Recognition of a HicB-like antitoxin by a helical minibinder

A tryptophan sits on a strand of the HicB-like antitoxin domain-containing protein from Lentilactobacillus, in a site that also includes a helix and several acidic loops. An 81-residue minibinder meets this site with its first two helices. All structures and outcomes described here are computed predictions, and real binding may differ.

Target sequence: MVKENARKLTYPIILHHEEIGYSVEIPDIDGAWTRGITKEEALNKAKNIIGTALIDQSKCPKPTPLKDIILSSNNGDAKTTVTVDMDYYQQLMSGKATRRKNA

Starting binder sequence: SKERALEEAREGLERVERKLARSGLSEARKLRLKLAALQQATDFVKSVGASEEDIARELGDFAGKLAREIAAHIEEVRRRQ

Predicted starting complex, target first:
Amino acid sequence: MVKENARKLTYPIILHHEEIGYSVEIPDIDGAWTRGITKEEALNKAKNIIGTALIDQSKCPKPTPLKDIILSSNNGDAKTTVTVDMDYYQQLMSGKATRRKNA
Amino acid sequence: SKERALEEAREGLERVERKLARSGLSEARKLRLKLAALQQATDFVKSVGASEEDIARELGDFAGKLAREIAAHIEEVRRRQ
């Protein structure tokens, strides 16, 4: 049986440490923004917003290389990448999958 | 603090709106992203203790404008049919 890879997209993100929790900015996806109490929650929500933003697009934005992301001089910012399984989101939007999360 | 979280949420939503206004995205996609952002902001501030009154005061202008934009978009789609 040939294993088929899910369509996966990787984008850089900017993680802002806020007074309460974290926020995420996604430079390559206009309007993508989310927040979480923990870093893990914020990153997971970033994957969700990327999936929501791109699910019906025939062309996806080209990811900016992480090294080319310029952080502002504001303290506490970090940068990393997140990878999104677009096949999962396509199934979720069609009603075939239940979103996995606690609570 | 609850008040700072509300202020940050309002500012975040305003930033989202400005970025989308400059984008080439379709109206439907802009509305979807604005609604997602509003849902995220609302859920977050509730989790840190914001009341419905707090949310209406701080986020109500954004929410009301978005609701009007969605209604206008639905009417426009119906006119094309």
């Amino acid at each position: 049986m040939v294993k088929e890879n899910a369509r996966k997209l990787t984008y850089p993100i900017i993680l802002h440490h806020e007074e309460i929790g974290y926020s995420v900015e996604i430079p390559d996806i206009d309007g993508a923004w989310t927040r979480g109490i923990t870093k893990e929650e914020a990153l997971n929500k970033a994957k969700n917003i990327i999936g929501t933003a791109l699910i019906d697009q025939s062309k996806c934005p080209k990811p900016t290389p992480l090294k080319d992301i310029i952080l502002s001089s504001n303290n506490g910012d970090a940068k990393t990448t997140v990878t999104v399984d677009m096949d999962y989101y396509q199934q979720l939007m069609s009603g075939k999958a239940t979103r996995r999360k606690n609570a | 603090s609850k008040e700072r979280a509300l202020e940050e949420a309002r500012e975040g939503l305003e930033r989202v709106e400005r970025k989308l206004a400059r984008s080439g995205l379709s109206e439907a996609r802009k509305l979807r992203l604005k609604l997602a952002a509003l849902q995220q902001a609302t859920d977050f501030v509730k989790s840190v203790g914001a009341s419905e009154e707090d949310i209406a005061r701080e986020l109500g202008d954004f929410a009301g404008k978005l609701a009007r934009e969605i209604a206008a978009h639905i009417e426009e789609v119906r006119r094309r049919q």

Each variant is made from the running best, initially the starting binder, and its replacements are carried forward only if it ranks higher.

In S23H+R29S, the binder's loop residue S23 initially grazes target D30, while R29 in helix 2 hydrogen-bonds to the target's A53 backbone and rests on Q57. Predicted engagement remains about steady. H23 lies against D30 and S29 hydrogen-bonds to Q57, perhaps offsetting what is lost.

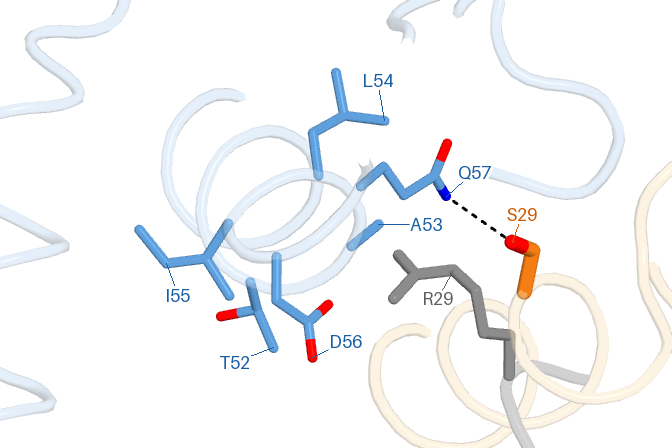
R29S near target A53 and Q57, with the old side chain gray, the new one orange and target residues blue. In every panel, a dashed line is a polar contact in that particular model; only those that persist from model to model count as bonds in the text.

Q40A replaces a helix 2 glutamine that hydrogen-bonds to target T34. One would expect this variant to bind much more tightly, and it becomes the running best. Alanine simply rests against T34, suggesting that a nonpolar contact suits this spot better than an amide, which must shed water to form its bond.

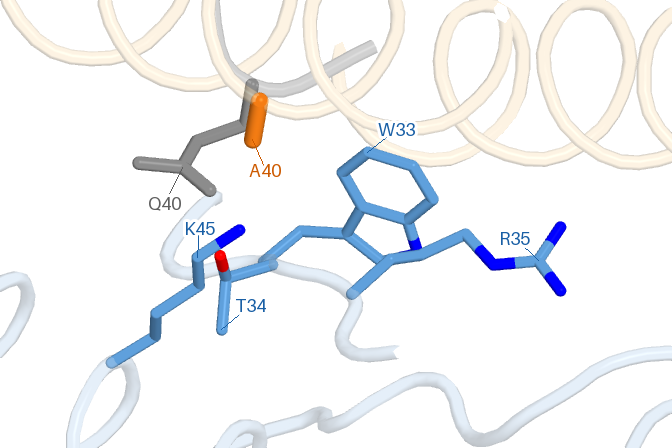
Q40A beside target W33, T34, R35 and K45.

E8K+A41G alters both helices. Binder E8 forms a salt bridge with target R35, touches E18 and hydrogen-bonds to the E19 backbone, while binder A41 lies on the target's tryptophan, W33. Predicted affinity falls sharply. K8 scarcely reaches R35, and G41 scarcely reaches W33. Both charge reversal and the lost methyl group may contribute.

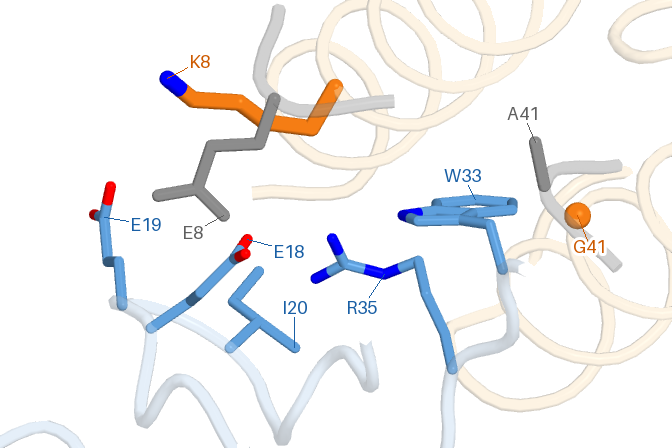
E8K+A41G with target E18, E19, W33 and R35.

R4I+R32K replaces two arginines, one in helix 1 against target E19 and one in helix 2 against target T52. This variant is probably the stronger binder and becomes the running best. I4 touches both E19 and I20 of the target, while K32 adds a hydrogen bond to the T52 backbone and a salt bridge with D56. Either could account for the gain.

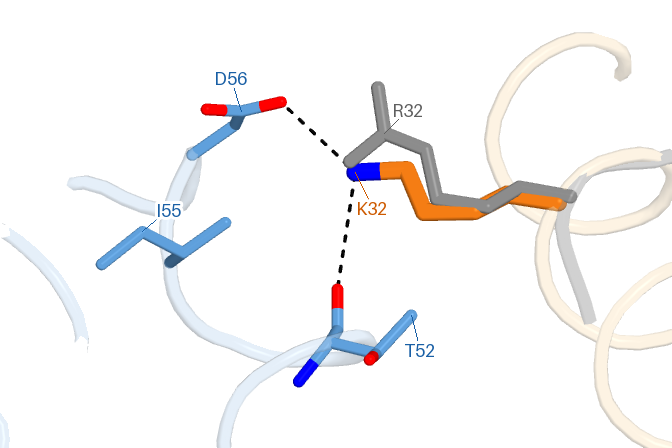
R32K beside target T52, I55 and D56.

L20N+A37Y changes a helix 1 leucine resting on target G31 and a helix 2 alanine at the edge of target W33. Modelled engagement fades. Y37 spreads over W33, T34 and R35, but N20 and binder V16 draw away from G31, and binder K19 loses its salt bridge. The added bulk may unseat helix 1, or the leucine may be missed.

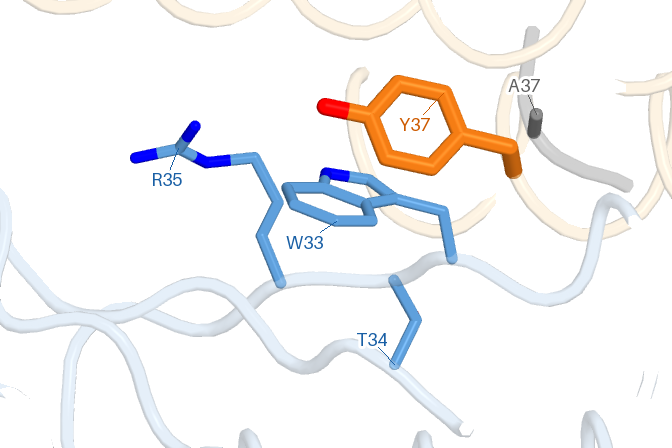
A37Y beside target W33, T34 and R35.

A41R exchanges the alanine lying on target W33 for arginine. One would expect far weaker binding. No reliable bound arrangement emerges, so new contacts cannot be read; plausibly a long, charged side chain does not fit against the ring here.

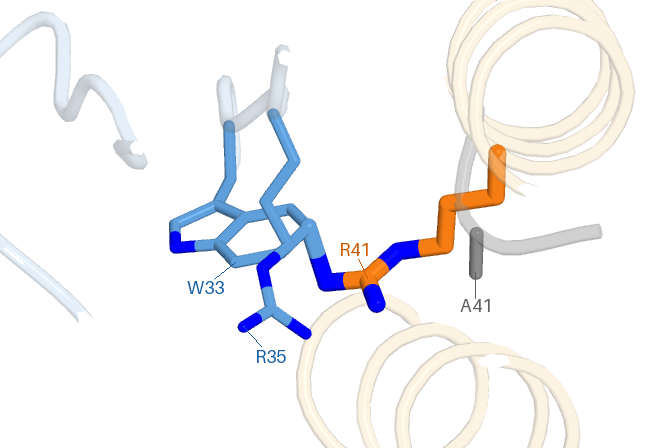
A41R with target W33 and R35.

R29Y+A37I replaces the arginine now hydrogen-bonded to target Q57 and the alanine grazing W33. Computed affinity falls steeply. Y29 meets target A53 and Q57, and the isoleucine meets target A32, W33 and I49, yet the binder loses contacts with G31, E25 and D30. As with A37Y, bulk at position 37 may displace helix 1, though neither variant isolates it.

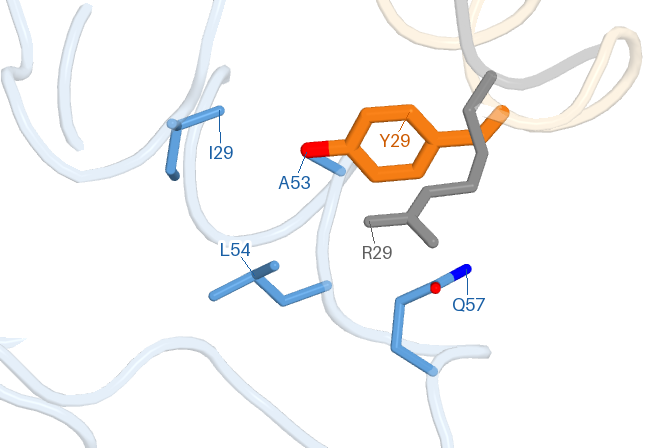
R29Y among target I29, A53, L54 and Q57.

S1M+K32N changes the binder's first residue, which brushes target I20, and the lysine that holds target T52 and D56. This variant is predicted to be the weaker binder. M1 settles on I20, but N32 keeps only a faint touch on T52. Losing the salt bridge and hydrogen bond probably outweighs the added packing.

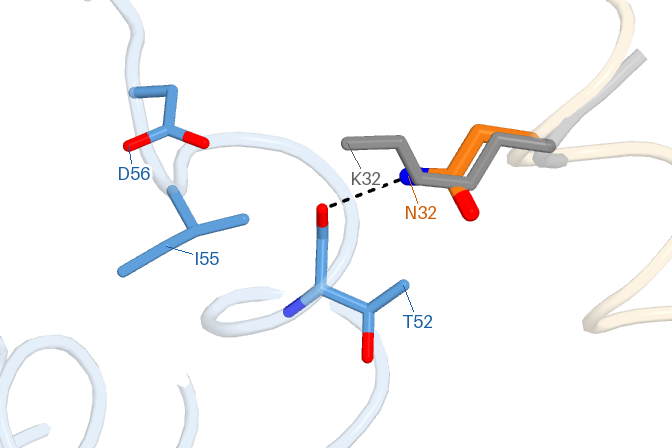
K32N beside target T52, I55 and D56.

R29E+A40I alters the binder's contacts with target Q57 and T34, respectively. Predicted engagement holds roughly steady, so the running best stands. E29 keeps a hydrogen bond to Q57, and I40 reaches target W33, T34, R35 and I49. Position 40 apparently has room for a larger nonpolar group, although the two replacements could mask each other.

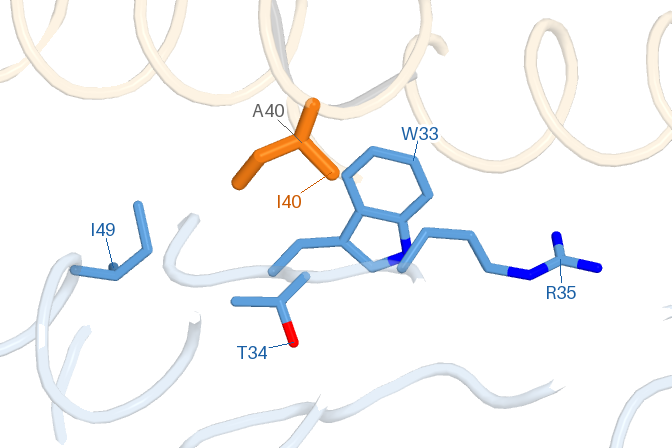
A40I among target W33, T34, R35 and I49.

A9M lengthens a helix 1 alanine that only skims target W33 and R35. One would expect it to bind much more weakly. Methionine presses on both, while the distant binder K32 loses its hold on target T52, hinting that the long side chain shifts the whole binder.

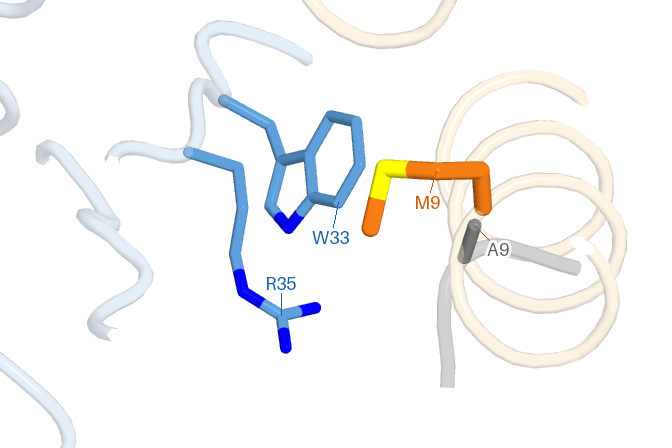
A9M beside target W33 and R35.

A9I puts a branched side chain in place of the same lightly engaged alanine. Predicted affinity stays about level, and alanine is retained. Isoleucine also contacts target W33 and R35, but leaves binder K32 undisturbed. Its shorter reach may be easier to accommodate than methionine's.

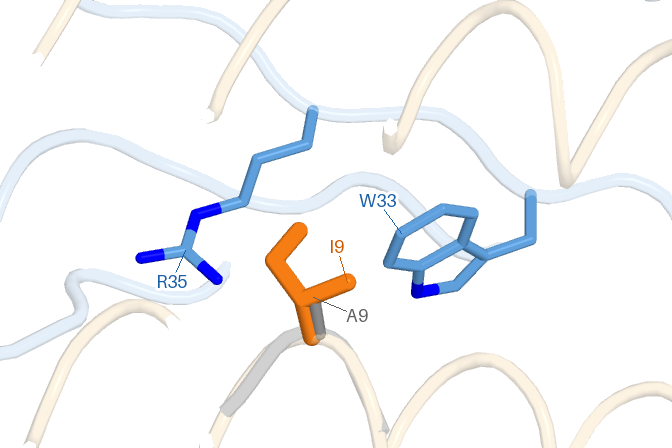
A9I beside target W33 and R35.

L33E replaces a helix 2 leucine nestled against I49 and A53 of the target's helix. The variant is probably a far weaker binder, and the prediction cannot place it with confidence. A likely reason is the cost of burying a carboxylate against nonpolar side chains.

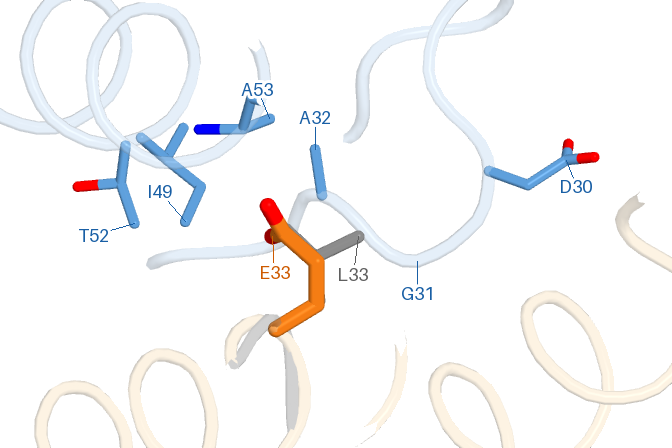
L33E, laid onto the earlier design's pose, near target A32, I49 and A53.

A41V+F44Q changes the alanine on target W33 and a helix 2 phenylalanine spanning target I20, R35, G36 and I37. Modelled engagement fades markedly. V41 touches W33 and R35, and Q44 hydrogen-bonds to R35 and the I20 backbone. These bonds may be poor compensation for the aromatic ring, or valine may crowd W33.

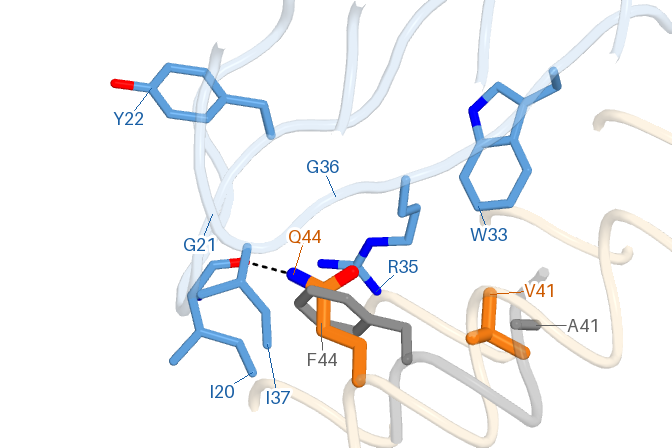
A41V+F44Q with target I20, W33, R35, G36 and I37.

E8I removes the glutamate paired with target R35 and the E19 backbone, close to the like-charged E18. One would expect much weaker binding. Isoleucine hardly meets E18 or R35, so the glutamate's polar bonds seem to be worth more than any repulsion it incurs.

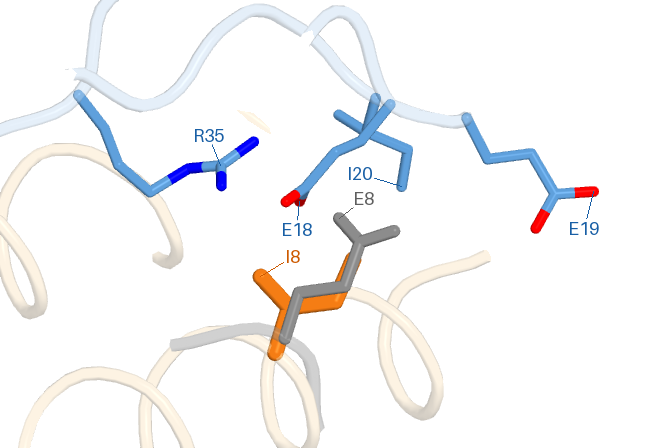
E8I near target E18, E19, I20 and R35.

A40T replaces the alanine resting on target T34. Predicted affinity falls. Threonine extends the contact to W33 and R35, but brings a hydroxyl group. Taken with glutamine and isoleucine at this position, the result points to polarity more than size as the liability.

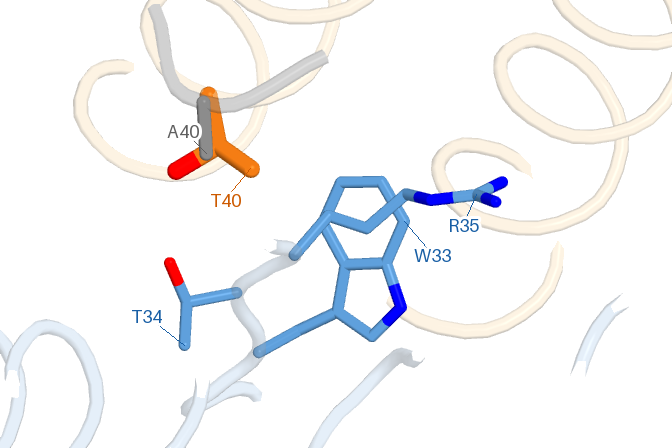
A40T beside target W33, T34 and R35.

E8Y+S23Y substitutes tyrosines for the glutamate bridging to target R35 and the serine now lying against target D30. This variant is predicted to be much the weaker binder. Its placement is uncertain; judging from E8I, losing the glutamate could be explanation enough.

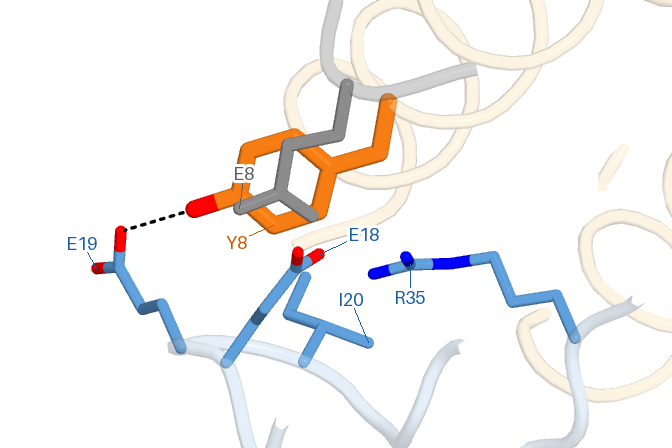
E8Y near target E18, E19, I20 and R35.

S23E+F44R changes the serine beside target D30 and the phenylalanine between target I20 and I37. Predicted engagement drops steeply, and no dependable complex is obtained. Glutamate could repel D30, and arginine brings charge to a largely nonpolar patch beside R35, but the two effects cannot be separated.

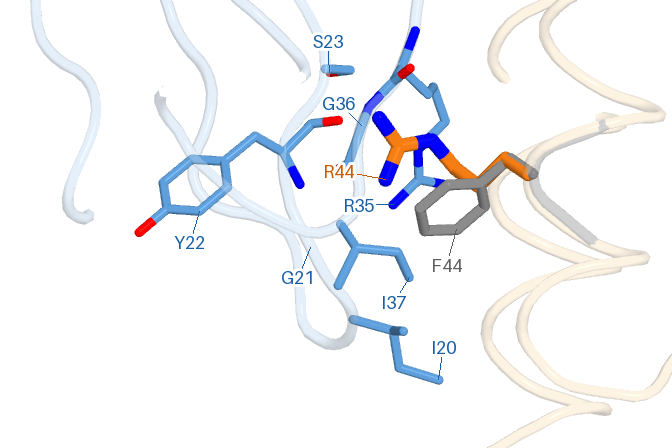
F44R, laid onto the earlier design's pose, near target I20, R35, G36 and I37.

K19I+R29L replaces a helix 1 lysine salt-bridged to target E25 and the arginine hydrogen-bonded to target Q57. One would expect tighter binding, and both replacements are kept. I19 rests on target D30 and L29 on target A53, while binder L20, S23 and L25 gain contacts with D30. Closer seating around this loop may more than repay the lost polar bonds, though neither replacement can be credited alone.

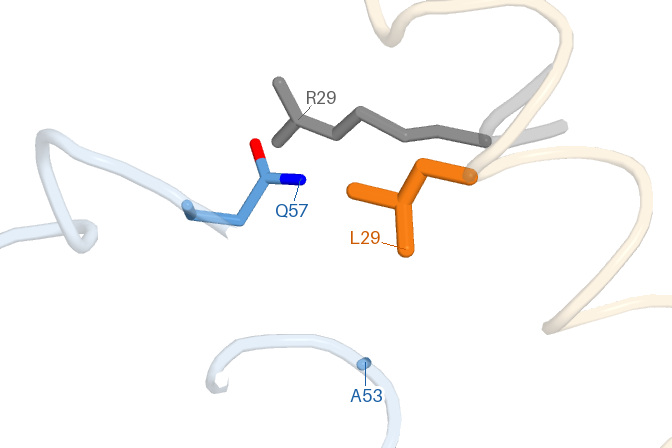
R29L beside target A53 and Q57.

The best design overall carries R4I+K19I+R29L+R32K+Q40A. It is predicted to bind far better than the start, with a confidently modelled interface.

Final binder sequence: SKEIALEEAREGLERVERILARSGLSEALKLKLKLAALQAATDFVKSVGASEEDIARELGDFAGKLAREIAAHIEEVRRRQ

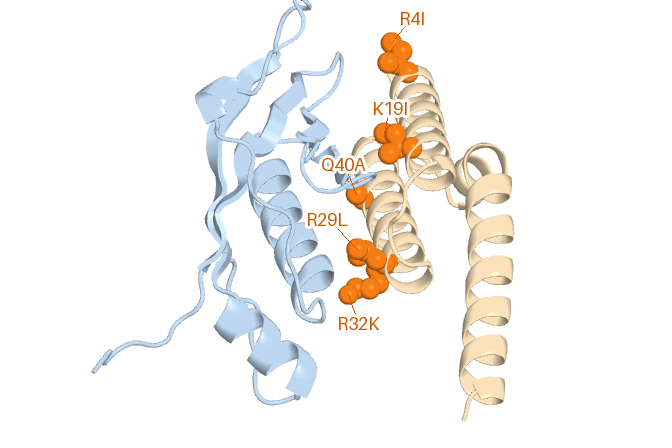
The whole final complex, with the target pale blue, the binder pale orange and side chains that differ from the start as orange spheres.

The predictions favor a binder with a close-fitting nonpolar center and salt bridges on either side. Alanines at binder positions 37, 40 and 41 lie over target W33 and T34, with isoleucine apparently tolerated at 40. Binder F44 covers the patch between target I20 and I37, and binder L33 supplies nonpolar packing, against target I29 and A32 in the final model. On the flanks, binder E8 pairs with target R35 and binder K32 with target D56. Aliphatic residues at binder positions 4, 19 and 29 are also favored, though, as with K32, the evidence comes from paired replacements.

The predictions argue against losing the binder's E8, placing charge at 33 or 41, or using polar residues at 40 or methionine at 9. Less directly, they disfavor bulk at 37 and polar substitutes for F44. Extra contacts near the tryptophan appear to be of little use when they loosen the fit elsewhere.